# A nanobody against the bacterial UPF0102 protein COV76_07635

The starting design was a nanobody of 120 residues that lay against a helical, arginine-bearing face of the bacterial UPF0102 protein COV76_07635.

Target: MTGSRSALGRRGEEAAARFLTRSGYRILERNVRVGRGEVDLIARQGGFICFVEVKSAPVGAAVPPEEHLSAGKRRQLVQLAARWLAARGLSEAPVRFDVAAVTLAEDQPPAVRLIPGAFDADGD

Starting design: QVQLQESGGGLVQAGGSLRLSCAASGSLFGFGILGWYRQAPGKEREQVAGIYGRRLKDYADSVKGRFTISRDNDTVYLQMNSLKPEDTAVYYCAAAKSLEAEGPGDIDYWGQGTQVTVSS

Modelled complex:
């Protein structure tokens, strides 16, 4: 259960990617590592570069997929974003941090709830 | 070589405001991380706010919505509103050259600290 992706996690990420594409996102990168940070998806939408975390849980779980990010994860994402943008000369680009909460079942299509701007890392 | 000097600390009643300033004796141009840390008695030093790269900011949950970090050239500010007794601490300005810095051990420059005391 360490740093490796589970089969549930891989299904959740694929479901989120399909949902984002249908929702008008253009996916730029997947499973991105920058230094010690990582993010599941980077995409463009509505003039933003979106850094998207995917949270998955099976249907009927006692707790639904987590939509809140820990303080440590938020800091990791902000730091990753700053580095990712700097490497591409995009340090002035507007960014947004999104969460995709995915509920998975063996006999039903995945359900995706997208939380755009799950936290604010105010640029301008 | 950069030296950081905090100012603006003091005694304030709960619900009040303070603005901390951190003046740099050298250039902060190109620094990856600028931030404010605080340390209460018997506790570890914790980051309360940071600027990452050009414009990205992050805040500890305990201060979000009440504190604002900002920068004007080689001065870093912390506007502290709706202060609570739990905000009582020594506040330190911090700067790291690399965006890879993760925690106080990776900070390149520290100020000497300024005391903030919030009475009920």
């Amino acid at each position: 259960m360490t740093g490796s992706r589970s089969a549930l996690g891989r299904r959740g990420e694929e479901a989120a990617a399909r949902f984002l594409t249908r929702s008008g996102y253009r996916i730029l990168e997947r499973n991105v590592r920058v230094g010690r940070g990582e993010v599941d998806l980077i995409a463009r939408q509505g003039g933003f570069i979106c850094f998207v975390e995917v949270k998955s849980a099976p249907v009927g779980a006692a707790v639904p997929p987590e939509e809140h990010l820990s303080a440590g994860k938020r800091r990791q994402l902000v730091q990753l974003a700053a580095r990712w943008l700097a490497a591409r000369g995009l340090s002035e680009a507007p960014v947004r941090f999104d969460v995709a909460a995915v509920t998975l079942a063996e006999d039903q299509p995945p359900a995706v709830r997208l939380i755009p701007g799950a936290f604010d890392a105010d640029g301008d | 070589q950069v030296q950081l000097q905090e100012s603006g600390g003091g005694l304030v009643q709960a619900g009040g405001s303070l603005r901390l300033s951190c003046a740099a004796s050298g250039s902060l141009f190109g620094f990856g991380i600028l931030g404010w840390y605080r340390q209460a008695p018997g506790k570890e030093r914790e980051q309360v706010a940071g600027i990452y790269g050009r414009r990205l900011k992050d805040y500890a949950d305990s201060v979000k919505g009440r504190f604002t970090i900002s920068r004007d050239n080689d001065t870093v500010y912390l506007q502290m509103n709706s202060l609570k007794p739990e905000d009582t601490a020594v506040y330190y300005c911090a700067a790291a050259k690399s965006l890879e810095a993760e925690g106080p051990g990776d900070i390149d420059y520290w100020g000497q600290g300024t005391q903030v005391t919030v009475s009920s």

Numbering runs sequentially along each chain. The binder's CDR2 loop reached from the target's helical face to its Glu92 loop and acidic C-terminal tail. CDR3 met target Gln79, Ala82, Arg83 and Arg36, while the framework approached Arg74 and Arg75.

All structures and binding outcomes here were computer predictions, not measurements. Each mutant was built from and compared with the baseline, the best design up to that point.

## The helical face and its edges

The first mutant changed aspartate 58 to glutamate and leucine 99 to valine, and was expected to reduce affinity greatly. Binder Asp58 had formed a salt bridge with target Arg75, while Leu99 had packed against Ala82 and Arg83 and hydrogen-bonded through its backbone to Gln79. No reliable pose emerged, and the two effects could not be separated.

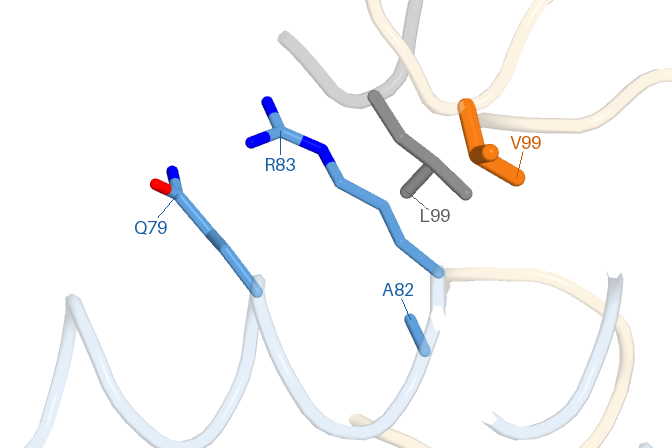
Leucine 99 to valine near target Gln79, Ala82 and Arg83, with the old side chain gray, the new one orange and target residues blue. Each close-up shows one of several predicted models, with close polar atoms joined by dashes; the text counts only contacts that most of the models share.

Changing glutamate 100 to lysine left the expected affinity about the same, so the baseline stood. Lysine still rested on target Arg83 but could not form glutamate's salt bridge. Binder Glu102 picked up a bridge to that arginine, perhaps compensating, and Asp58 gained packing on Arg75.

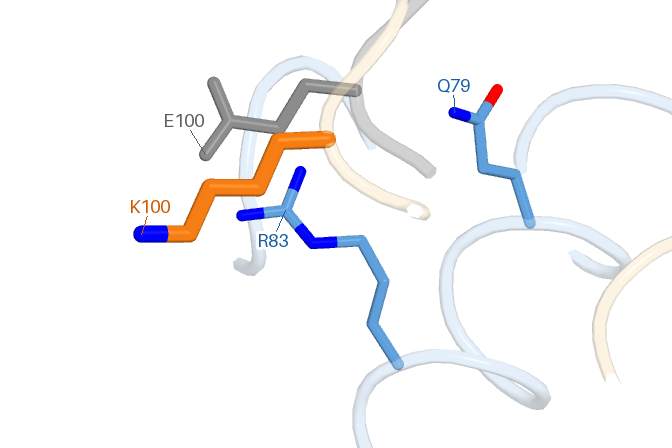
Glutamate 100 to lysine beside target Gln79 and Arg83.

Arginine 55 to glutamine, together with alanine 101 to valine, was expected to reduce affinity. Binder Arg55 had hydrogen-bonded to the backbone of target Glu92 and lain against Asp124, and the Ala101 backbone had bonded to Gln79. The mutant's placement was uncertain, leaving either lost charge or added bulk as a possible cause.

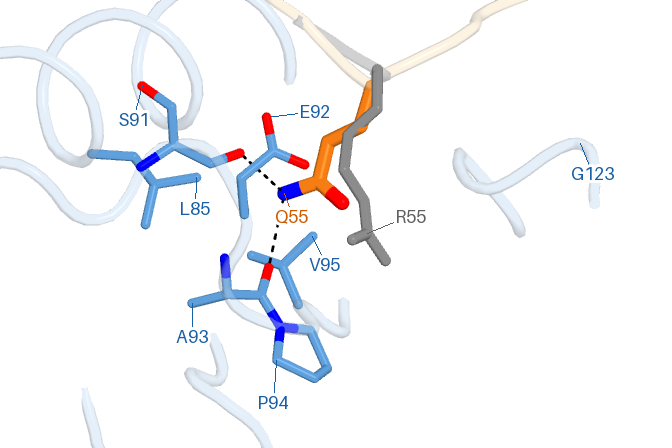
Arginine 55 to glutamine near target Glu92, Ala93 and Gly123.

A large reduction in affinity was predicted for tyrosine 52 to alanine with leucine 56 to isoleucine. Binder Tyr52 had covered target Arg75, Val78 and Gln79, and Leu56 had touched Val78, Ala81 and Ala82. Removing a ring while shifting a branch point may have spoiled this largely nonpolar fit, though no dependable pose showed how.

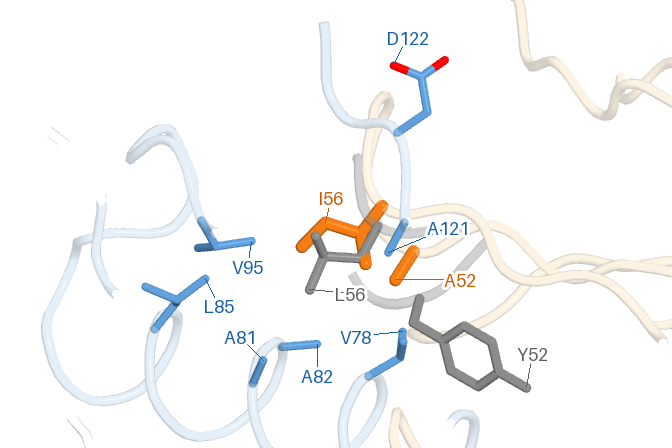
Leucine 56 to isoleucine and tyrosine 52 to alanine, laid onto the earlier pose near target Val78, Ala81 and Ala82.

## The Glu92 loop and acidic tail

Arginine 55 to lysine was expected to enhance affinity, and this mutant became the baseline. Lysine kept the hydrogen bond to the backbone of target Glu92 and added one to that of Ala93. It also formed salt bridges with Asp122 and Asp124, and its own backbone bonded to that of Gly123. Its compact charged tip apparently fitted well between loop and tail.

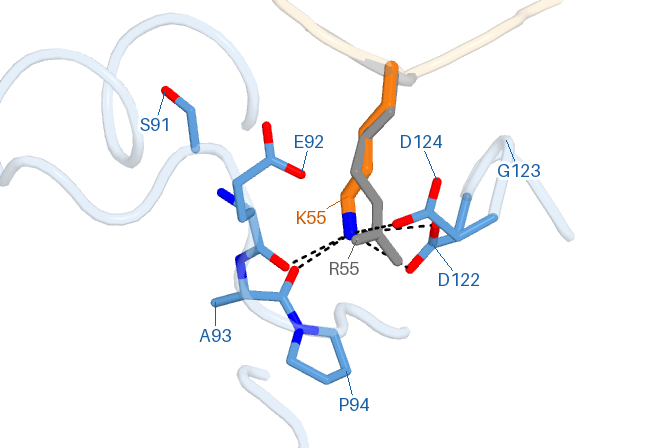
Arginine 55 to lysine among target Glu92, Ala93, Asp122 and Asp124.

Next door, lysine 57 to alanine was expected to reduce affinity sharply. Binder Lys57 had made a backbone-to-backbone hydrogen bond with target Ala121 and packed on Gly123. Alanine could in principle keep that bond, so the lack of a credible pose suggested a role for the long, positive side chain near the acidic tail.

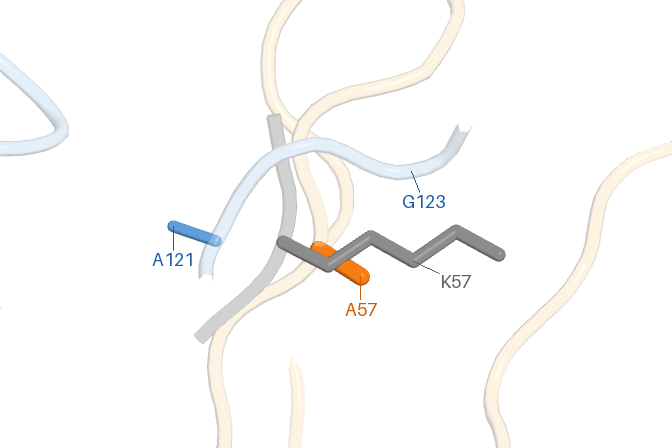
Lysine 57 to alanine, laid onto the earlier pose beside target Ala121 and Gly123.

With lysine 55 changed to leucine, expected affinity fell steeply. A hydrocarbon side chain could supply neither the hydrogen bonds to the target's Glu92 loop nor the salt bridges to its tail, which probably explained why no trustworthy pose was found.

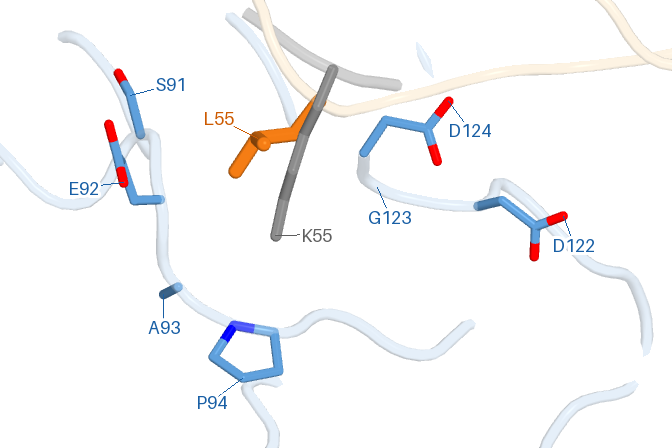
Lysine 55 to leucine near target Glu92, Ala93, Asp122 and Asp124.

## CDR3 and the tip of CDR2

Leucine 99 to valine, this time alone, was expected to reduce affinity greatly. The complex could not be modelled with confidence, but the shorter valine, branched close to the backbone, may have fallen short of target Ala82 and Arg83. This change could have accounted for the first mutant's result, leaving the effect of glutamate at binder position 58 unknown.

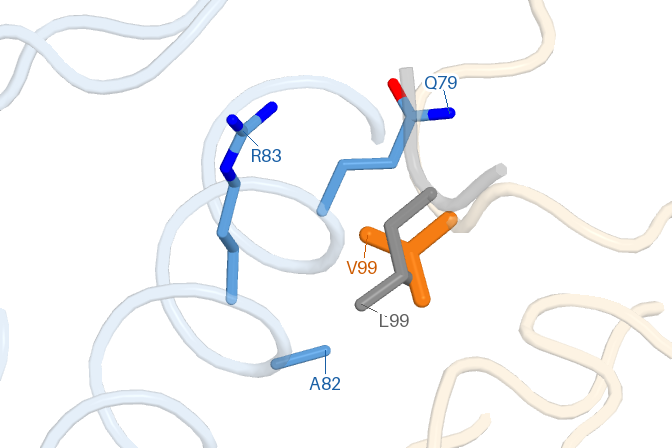
Leucine 99 to valine beside target Gln79, Ala82 and Arg83.

Pairing arginine 54 to leucine with lysine 55 to asparagine brought a large expected reduction in affinity. Binder Arg54 had packed on target Ser91 and Glu92 and formed a salt bridge with the latter. The mutant, which had no convincing pose, removed both positive charges from this acidic region, so neither change could be singled out.

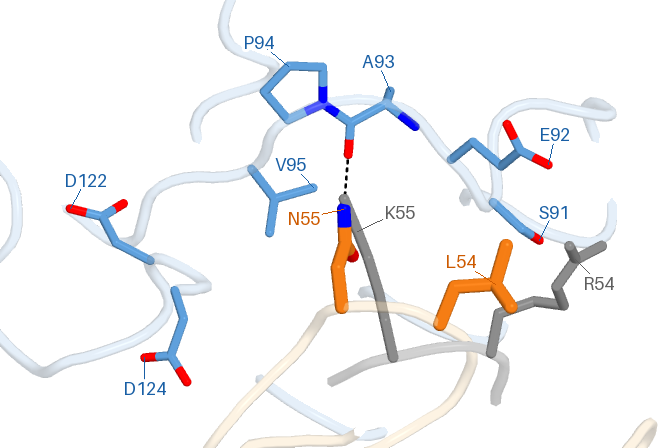
Lysine 55 to asparagine and arginine 54 to leucine near target Ser91, Glu92 and Asp122.

Arginine 54 to glutamate was predicted to reduce affinity severely. It put a negative charge where the binder had paired with target Glu92. Repulsion was a likely cause, although the mutant's pose remained unresolved.

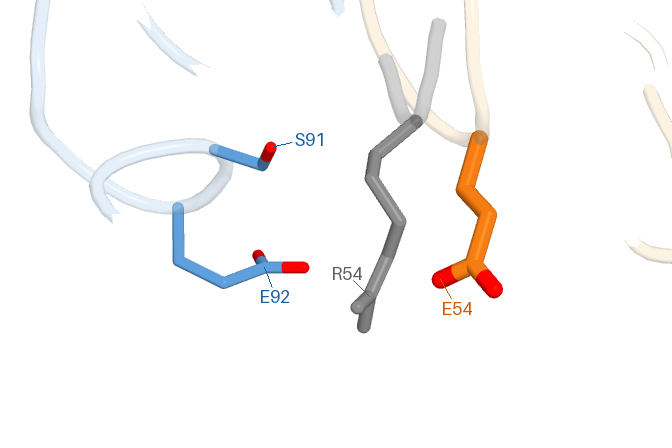
Arginine 54 to glutamate, laid onto the earlier pose beside target Ser91 and Glu92.

For alanine 101 to arginine, the expectation was a large reduction in affinity. Binder Ala101 had engaged target Gln79 through its backbone, and the mutant could not be placed reliably. A bigger side chain may have disturbed that close approach, which would also fit the earlier mutant containing valine here.

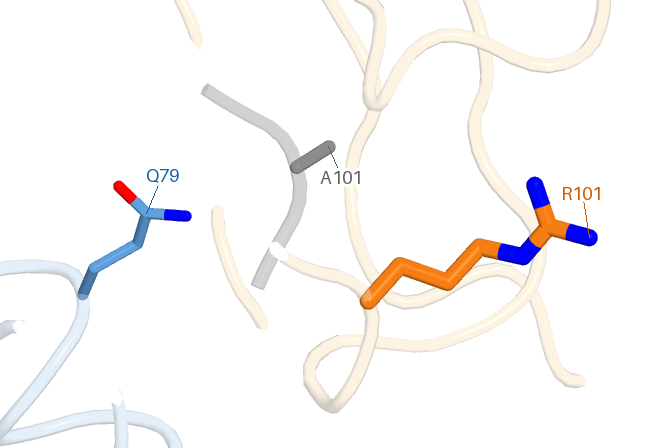
Alanine 101 to arginine, laid onto the earlier pose beside target Gln79.

Glutamate 100 to aspartate and isoleucine 107 to methionine were together expected to enhance affinity, and both were carried forward. Binder Asp100 kept the salt bridge to target Arg83 but lost the packing against it, and neither residue at position 107 touched the target consistently. The contacts did not explain the gain, and neither change could take the credit.

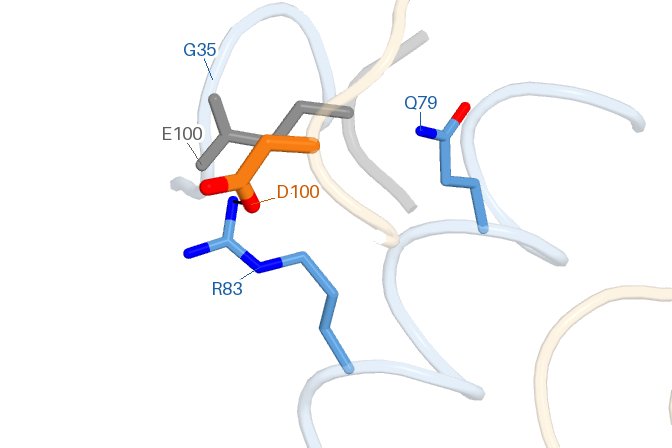
Glutamate 100 to aspartate near target Gly35, Gln79 and Arg83.

## Along CDR2, between helix and tail

Leucine 56 to alanine with tyrosine 59 to phenylalanine was expected to reduce affinity substantially. Binder Leu56 had sat on target Ala81 and Ala82, whereas Tyr59 had only grazed Arg74. Lost nonpolar packing was a plausible cause, but with paired changes and no secure pose it remained an inference.

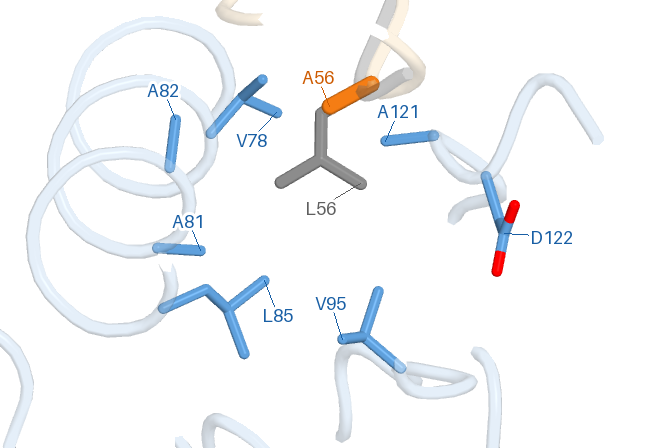
Leucine 56 to alanine, laid onto the earlier pose near target Val78, Ala81, Ala82 and Leu85.

Expected affinity dropped sharply when lysine 55 to threonine was combined with leucine 99 to isoleucine. Threonine lacked the reach and charge that had linked the binder to target Glu92, Ala93 and Asp122. Isoleucine, like valine, branched near the backbone where leucine had met Ala82 and Arg83. Either could have left the complex without a clear pose.

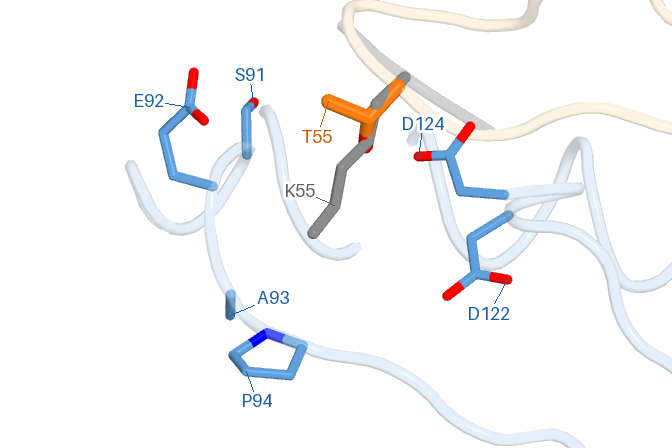
Lysine 55 to threonine near target Glu92, Ala93 and Asp122.

Changing lysine 55 back to arginine was expected to reduce affinity. Arginine retained the hydrogen bonds to target Glu92, Ala93 and Gly123 and the salt bridge with Asp122, but no longer packed on Asp122. That small difference hinted that shape mattered as well as charge, and the direction agreed with the earlier comparison of these two residues.

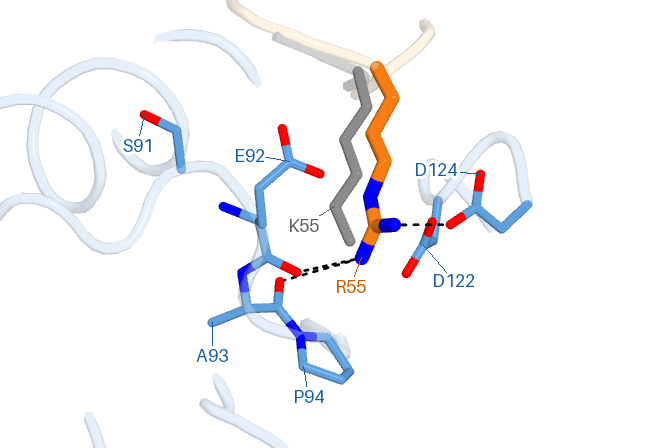
Lysine 55 to arginine among target Glu92, Ala93, Asp122 and Asp124.

Aspartate 58 to phenylalanine was expected to enhance affinity greatly and gave a new baseline. The ring gave up the salt bridge with target Arg75 but packed against both that residue and Ala71. The binder's Tyr59 backbone also gained a hydrogen bond to Arg74, and Asp100 settled against Arg83. Arginine offers a flat charged group and a hydrocarbon stem, and covering these may have been worth more than pairing with its charge.

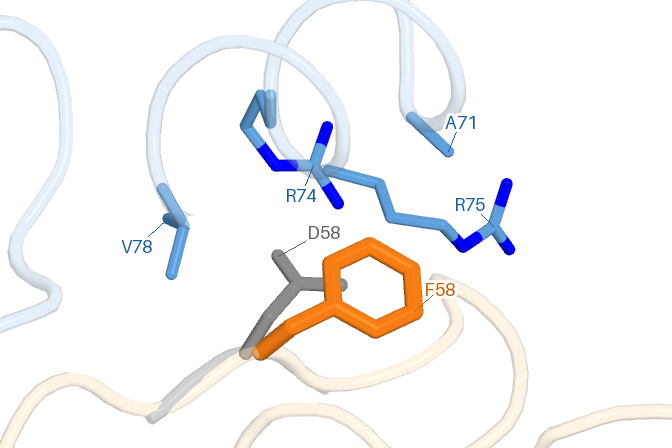
Aspartate 58 to phenylalanine near target Ala71, Arg74, Arg75 and Val78.

Tyrosine 52 to threonine carried a large expected reduction in affinity. The smaller residue touched target Ala82 in place of Val78 and Gln79, which binder Phe58 and Ile33 took up, respectively. Meanwhile, binder Gln47 lost its hydrogen bond to Arg75, and Lys55 lost its packing and salt bridge with Asp122. The tyrosine ring thus seemed to help position the wider interface.

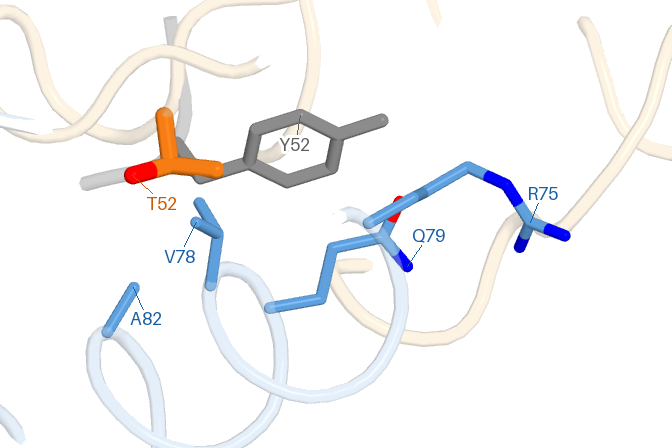
Tyrosine 52 to threonine near target Arg75, Val78, Gln79 and Ala82.

## The interface as a whole

The best design carried Lys55, Phe58, Asp100 and Met107. Its interface was modelled with confidence, and its expected affinity was far above that of the starting design.

Final design: QVQLQESGGGLVQAGGSLRLSCAASGSLFGFGILGWYRQAPGKEREQVAGIYGRKLKFYADSVKGRFTISRDNDTVYLQMNSLKPEDTAVYYCAAAKSLDAEGPGDMDYWGQGTQVTVSS

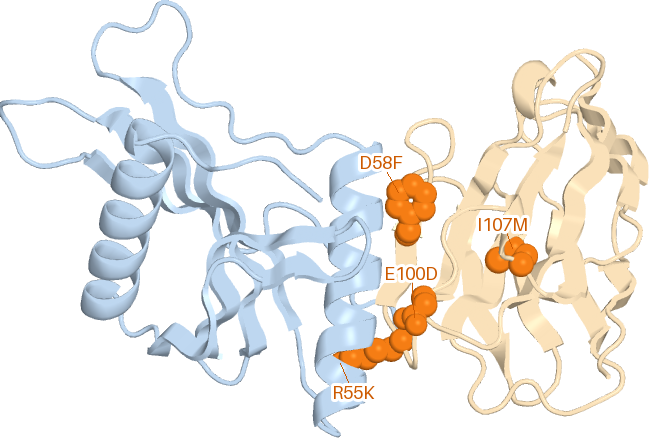
The final complex, with the target pale blue, the binder pale orange and side chains that differ from the start as orange spheres.

Against the target's helical face, the predictions favored aromatic rings at binder positions 52 and 58, covering Val78, Gln79, Ala71 and Arg75. They favored leucine at 99 over Ala82 and Arg83, and a small alanine at 101 by Gln79. Leucine at 56 also appeared to suit Ala81 and Ala82, though it was never changed alone.

Toward the target's Glu92 loop and acidic tail, the predictions favored long, positive side chains: arginine at 54 and lysine at 55 and 57. Binder Asp61, Asp100 and Glu102 paired with target Arg74, Arg83 and Arg36, although position 100 had tolerated a charge reversal.

The changes to avoid, on these predictions, were removing or reversing the positive charges in CDR2, shrinking Tyr52, branching position 99 near the backbone and enlarging Ala101.